Substitutions in a minibinder against a helix-turn-helix regulator

The target, a helix-turn-helix transcriptional regulator from Pseudomonadota: MSSTLSENFQKRLRTARIARNLNQEQLALRAGLQTSAISHFETGTRKPSFDNLKHLADALEVTTDYLLGRSTNMDSSANTVDRLHRHYSGLSSEYQDVAEEIIQMLVKKSKTKYKGNK

The starting binder: DPLTREQRRARLEDIAEDYREAARRDPDLARRIRSLARRIERLVDEDNPRQAERLLYIFGEGAEELMEQYAEDDDDD

Computed backbone of the complex, before any changes:
């Protein structure tokens, strides 16, 4: 009933882990945690400590605000286009063609928004 | 635990709906989104789940960004 932040964390943790091409064991290793801890966090069986949250955010290259549902931007320090270009480089060429069209749509939309914003 | 093919398809459909909502005011963008969603659907069905999940991430982040941009524009009416 009052678990909206917890549900956002579970979804966002799993989303970020998959986006970084990490399984639970790999994320655990990066975050300095046991694999079972990742599973418990993603299922909501256990809530992360403050230190767990920081280590997960660092390992996933996201902000704690993203994990808590306070931000939609997954990357910690770059605009959306730059973040998508980082993930783009991990794709094979056929997938890159599609991803590039997505990225170009966002670049065009930003320009149109600035021009039409006033 | 990687997503199953069915879970990836369901995720694609959710993302595509967010794009269509975000692009309601821009018919050229909406057309491109539909074309992209079909291309992504074919790639999601391939036996390459790591690549498909990474592409779905990129597509989903783009949807979130567009939704925020259009939500701010609607406030200005």
């Amino acid at each position: 009933m009052s678990s909206t932040l917890s549900e956002n964390f579970q979804k966002r943790l799993r989303t970020a882990r998959i986006a970084r091409n990490l399984n639970q064991e790999q994320l655990a290793l990066r975050a300095g945690l046991q694999t079972s801890a990742i599973s418990h966090f993603e299922t909501g069986t256990r809530k992360p400590s403050f230190d767990n949250l920081k280590h997960l955010a660092d390992a996933l290259e996201v902000t704690t605000d993203y994990l808590l549902g306070r931000s939609t931007n997954m990357d910690s320090s770059a605009n959306t286009v730059d973040r998508l270009h980082r993930h783009y480089s991990g794709l094979s060429s056929e997938y890159q063609d599609v991803a590039e069209e997505i990225i170009q749509m966002l670049v065009k939309k930003s320009k149109t928004k600035y021009k039409g914003n006033k | 635990d990687p997503l199953t093919r069915e879970q990836r398809r369901a995720r694609l459909e959710d993302i595509a709906e967010d794009y269509r909502e975000a692009a309601r005011r821009d018919p050229d963008l909406a057309r491109r989104i539909r074309s992209l969603a079909r291309r992504i659907e074919r790639l999601v069905d391939e036996d390459n789940p790591r690549q498909a999940e990474r592409l779905l991430y990129i597509f989903g982040e783009g949807a979130e960004e567009l939704m925020e941009q259009y939500a701010e524009d609607d406030d200005d009416d």

The binder's second and third helices lie against a largely hydrophobic target surface that includes Leu84, Leu91, Tyr95, Val98, Ile102, Met105 and Leu106, with Glu94 and Glu101 alongside. Nothing here was made or assayed; all structures and binding effects are predictions. Each design is compared with the parent sequence, the best so far.

The first design combines R32W, Q51S, A52L and E61D, and comes out behind in the prediction. It has no reliable pose. In the parent, binder Gln51 hydrogen-bonds to target Gly90 and Ser92; serine may be too short for this, though any of the substitutions could be responsible.

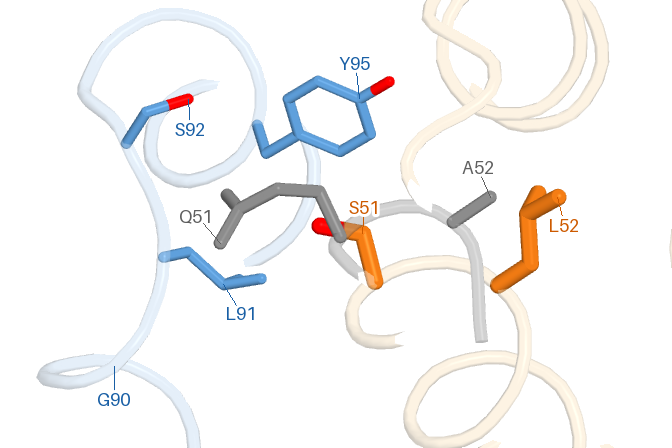
Q51S and A52L overlaid on the parent pose near target Gly90, Ser92 and Tyr95, with old side chains gray, new ones orange and target residues blue. Only one of the repeated predictions is pictured each time, with dashes for its possible hydrogen bonds; the text counts only contacts that most of the models share.

With E46Q and Q51H, predicted binding is weaker. Both replaced residues touched target Tyr95, binder Glu46 through a hydrogen bond. Removing its charge should ease repulsion from target Glu94, but the pose is too uncertain to show that.

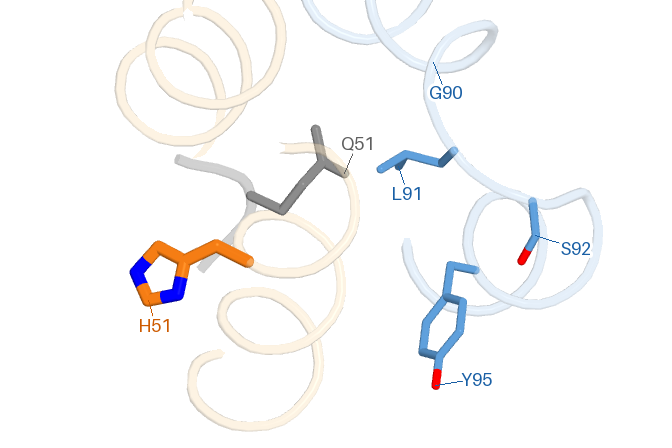
Q51H beside target Gly90, Leu91, Ser92 and Tyr95.

Q51N with Q69E also falls behind in the prediction. The first shortens the amide that reaches target Ser92, and the second places an acid where glutamine rested on target Lys109. No dependable pose emerges to explain the result.

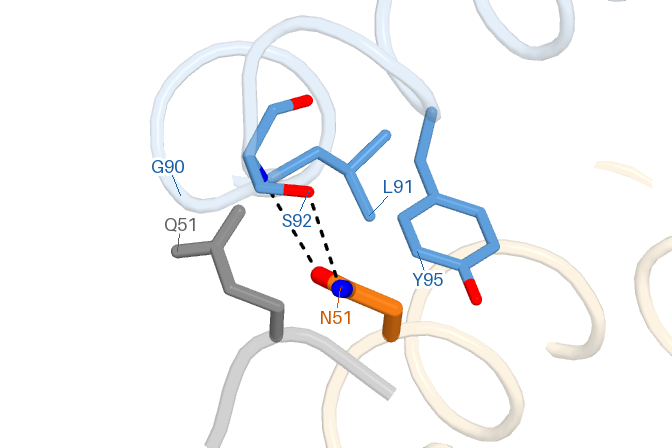
Q51N near target Gly90, Ser92 and Tyr95.

L66A alone weakens predicted binding and leaves the pose uncertain. Binder Leu66 lay against target Leu106 and Lys109, and a methyl group probably cannot fill that space.

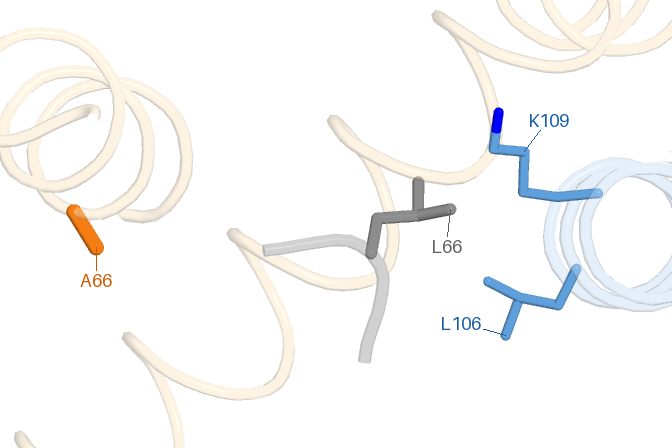
L66A overlaid on the parent pose by target Leu106 and Lys109.

The design with A52G and E61T comes out behind in the prediction, without a trustworthy pose. Binder Ala52 only grazed target Tyr95, while binder Glu61 leaned on target Leu84. Glycine may loosen the third helix, but its effect is not isolated.

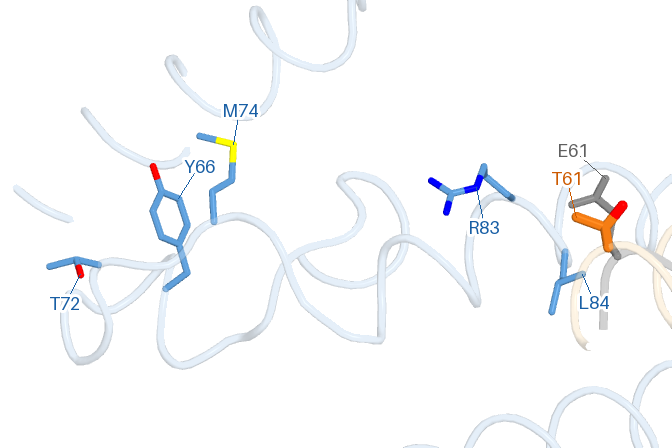
E61T near target Arg83 and Leu84.

R54K leaves predicted binding about the same. Lysine keeps the contact with target Leu91 but loses arginine's hydrogen bond to the backbone of target His87, suggesting that this bond matters little here. The parent stays.

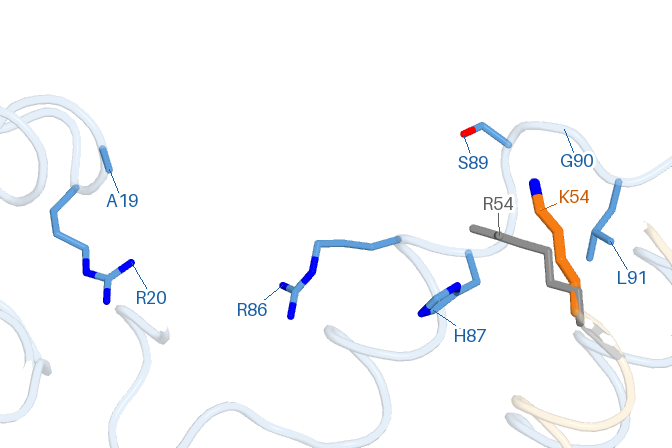
R54K beside target His87 and Leu91.

E64R with Q69E comes out ahead in the prediction and becomes the parent sequence. Binder Glu69 trades glutamine's contact with target Lys109 for a salt bridge to target Arg70. Position 64, formerly brushing target Thr72, has no steady partner, and binder Leu43 leaves target Val98. The bridge may help, although Q69E also appeared in a design that fell behind.

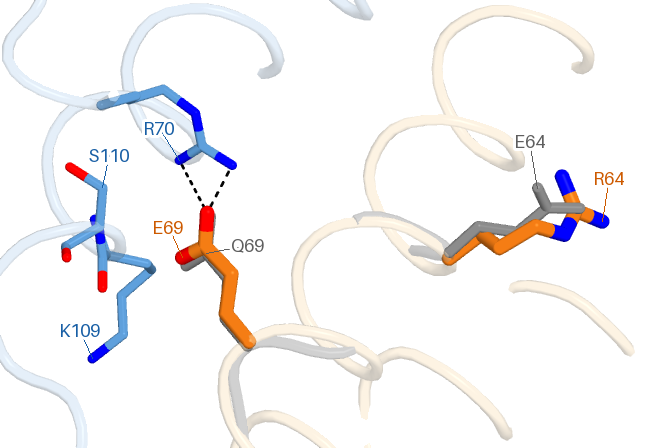
Q69E and E64R, with the old binder overlaid on the new pose and target Arg70 and Lys109 drawn.

Predicted binding is much weaker with D26Q, L36M, N48L and D73A, and the pose is unreliable. Only binder Leu36 had substantial contacts, against target Val98, Glu101 and Met105. A more flexible methionine may fit there less well, but the other substitutions could contribute.

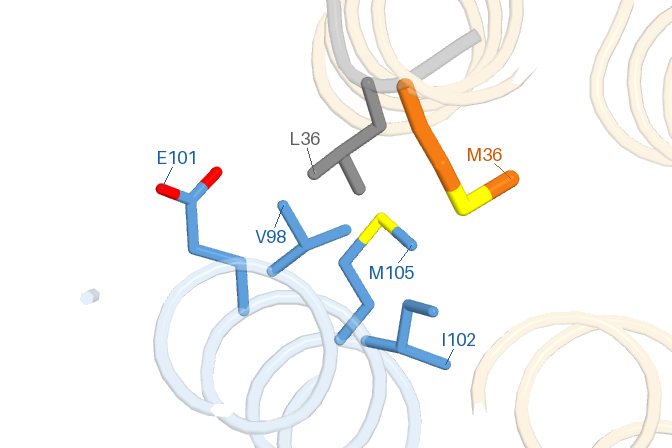
L36M overlaid on the parent pose by target Val98, Glu101, Ile102 and Met105.

Q51N paired with D77Q lands behind in the prediction, with no credible pose. Binder Asp77 had no lasting contact, so suspicion falls on the shortened amide near target Gly90 and Ser92, though this pairing cannot establish it.

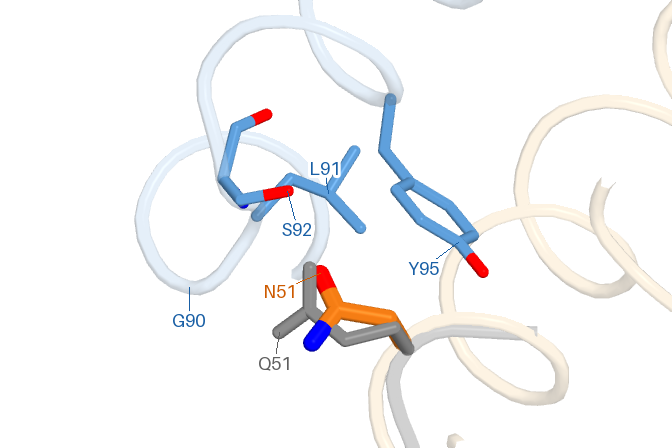
Q51N overlaid on the parent pose near target Gly90 and Ser92.

R39H gives weaker predicted binding and an unsettled pose. Binder Arg39 lay on target Val98 and formed a salt bridge with target Glu101. Histidine, shorter and mostly neutral, probably cannot replace it.

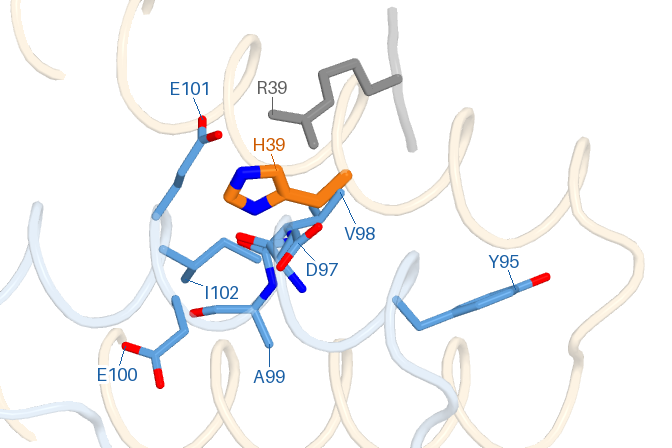
R39H overlaid on the parent pose near target Val98 and Glu101.

Together, P2Y, E46R, Q51N and G62V strengthen predicted binding, and all are carried forward. Binder Arg46 turns repulsion from target Glu94 into a salt bridge. Binder Val62 covers target Ile102 and Leu106, where glycine only skimmed the latter. Binder Asn51 keeps target Leu91, Tyr95 and the Ser92 backbone but loses Gly90, so asparagine is tolerated in this company. Binder Tyr2 has no steady contact. Charge pairing and added packing plausibly share the gain.

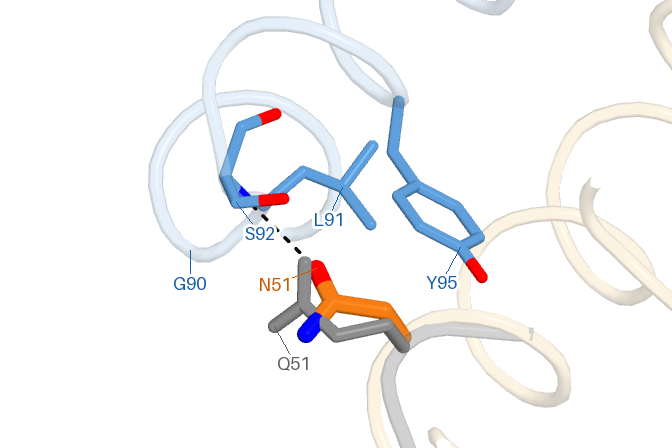
Q51N near target Leu91, Ser92 and Tyr95, with the old binder overlaid on the new pose.

R50N with E61T moves ahead in the prediction and becomes the parent. Binder Thr61 stays on target Leu84 but gives up glutamate's salt bridge to target Arg83, while position 50, previously free, just brushes target Asn21. These contacts do not explain the gain.

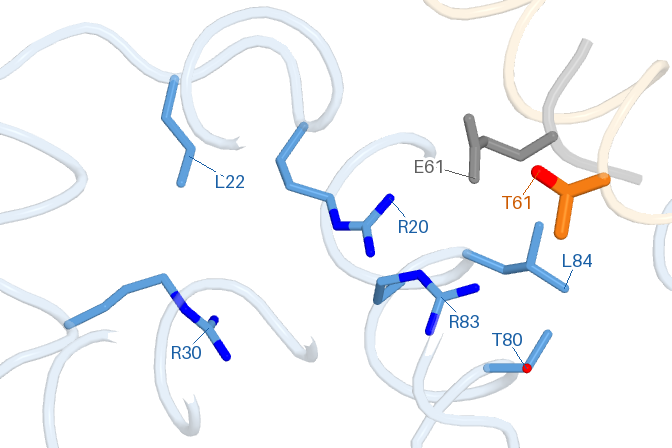
E61T beside target Arg83 and Leu84.

With E53Y alone, predicted binding is stronger, and the substitution is kept. Glutamate had no steady partner, whereas the ring settles against target Ala31, Gly32, His55 and His87. The pose shifts: binder Asp1 and Tyr2 now hydrogen-bond to target Gln34, and that tyrosine also meets target Leu33. The benefit probably comes from this broader interface.

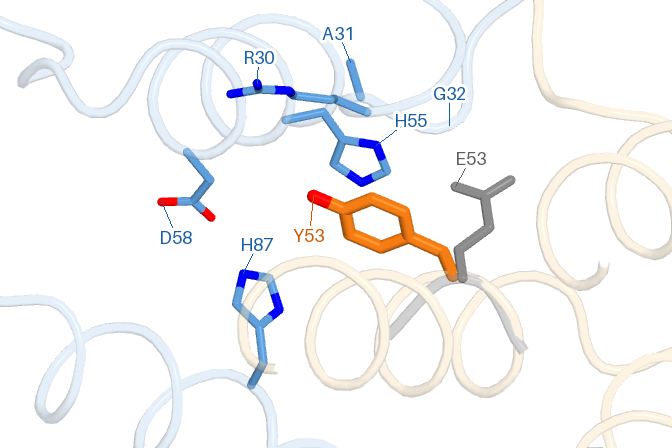
E53Y among target Ala31, Gly32, His55 and His87, with the old binder overlaid on the new pose.

Q7M with I33E falls far behind in the prediction. Binder Met7 loses glutamine's hydrogen bond to target Gln34, and as the pose shifts, binder Asp1 and Tyr2 let go of it too. Binder Glu33 gains a salt bridge to target Lys109 but puts a charge against target Met105, where isoleucine seems better suited.

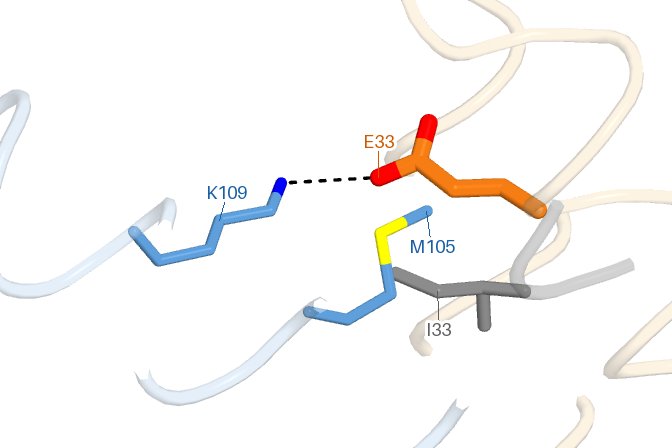
I33E by target Met105 and Lys109, with the old binder overlaid on the new pose.

The combination of L3A, L43F, R46I and Y57V makes predicted binding much weaker, leaving no reliable pose. It shrinks binder Leu3 on target Gly32 and Leu33, enlarges binder Leu43 against target Tyr95 and Val98, removes the charge paired with target Glu94, and strips a ring from target Asp58 and His87. Their separate costs are unknown.

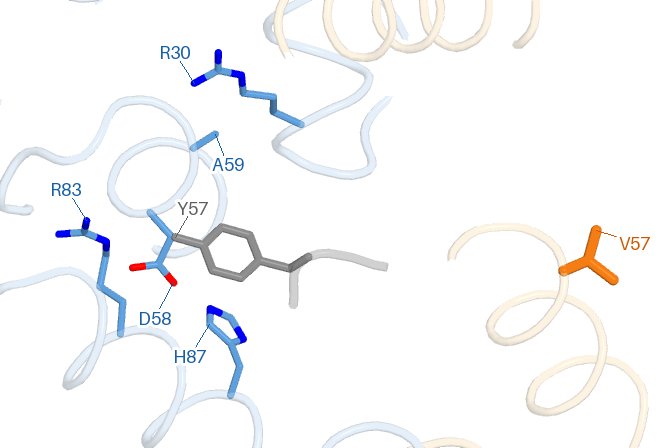
Y57V overlaid on the parent pose near target Asp58 and His87.

Y53F comes out far behind in the prediction. Phenylalanine touches the same target residues, Ala31, Gly32, His55 and His87, while binder Leu66 slips off target Met105. Only a hydroxyl is removed, and the contacts do not account for so large a loss.

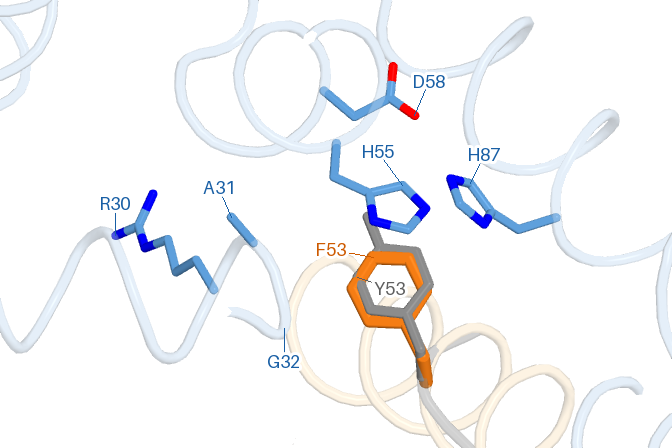
Y53F among target Ala31, Gly32, His55 and His87.

Reverting both tyrosines, with Y2P and Y53E, weakens predicted binding. Binder Tyr2 had engaged target Leu33, Gln34, Asn52 and His55, and binder Tyr53 the adjoining patch; neither replacement holds a steady contact. Binder Asp1 and Leu3 also lose their backbone hydrogen bonds, suggesting that the tyrosines help anchor the N-terminus.

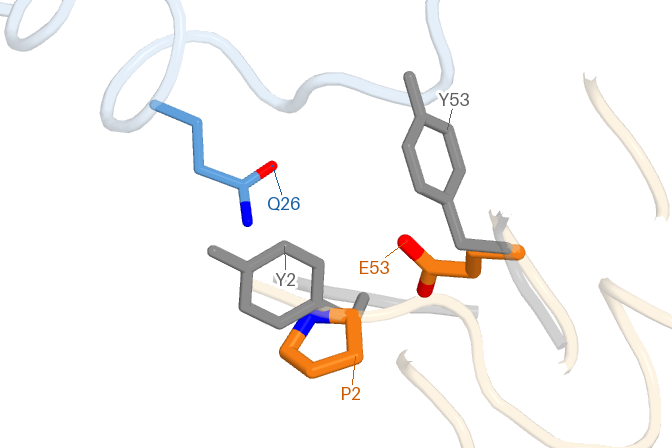
Y2P and Y53E, with the old binder overlaid on the new pose and target Gln26 drawn.

For R32S with I58F, predicted binding is much weaker. Binder Arg32 had only grazed target Met105, and serine makes no steady contact. Binder Phe58 keeps target Leu84, Tyr88, Ile102 and Ile103, exchanging His87 for Ala99, while binder Leu55, Glu65 and Leu66 lose packing. The larger ring may wedge the helix outward, though R32S could contribute.

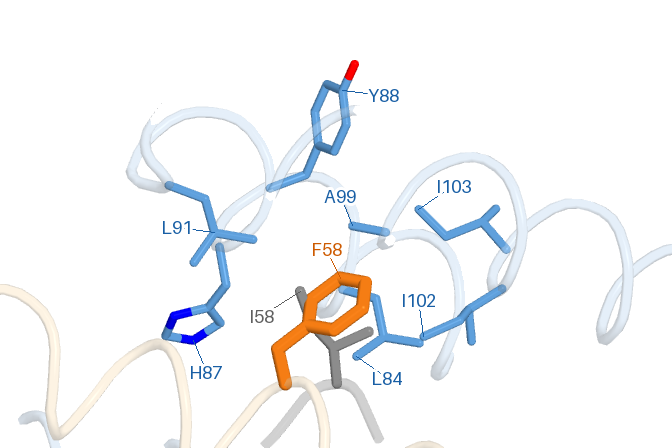
I58F among target Leu84, His87, Tyr88, Ala99, Ile102 and Ile103.

The best design is the parent established by E53Y, far ahead of the start in the prediction and with a confidently modelled interface: DYLTREQRRARLEDIAEDYREAARRDPDLARRIRSLARRIERLVDRDNPNNAYRLLYIFGTVARELMEEYAEDDDDD

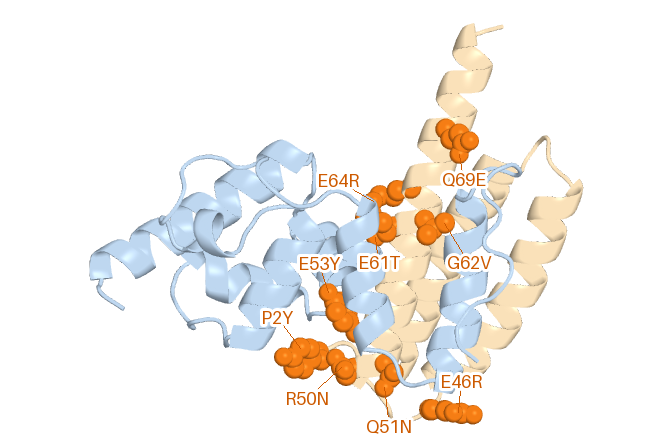
The final complex, target pale blue and binder pale orange, with side chains that differ from the start as orange spheres.

The predictions favor an aliphatic core on the binder: Ile33, Leu36, Ile40 and Leu43 along target Tyr95, Val98, Ile102 and Met105, and Ile58, Val62 and Leu66 across target Leu84, Ile102 and Leu106. At its edge, they favor binder arginines at 39 and 46 facing target Glu101 and Glu94, and an amide at 51 near target Ser92. Binder Tyr53 against target His55 and His87, together with Tyr2 and Gln7 near target Gln34, extends the interface.

They disfavor alanine at binder position 66, histidine at 39 and especially phenylalanine at 53. Charge at 33 and aromatic bulk at 58 also look risky, although both were tried only alongside other substitutions.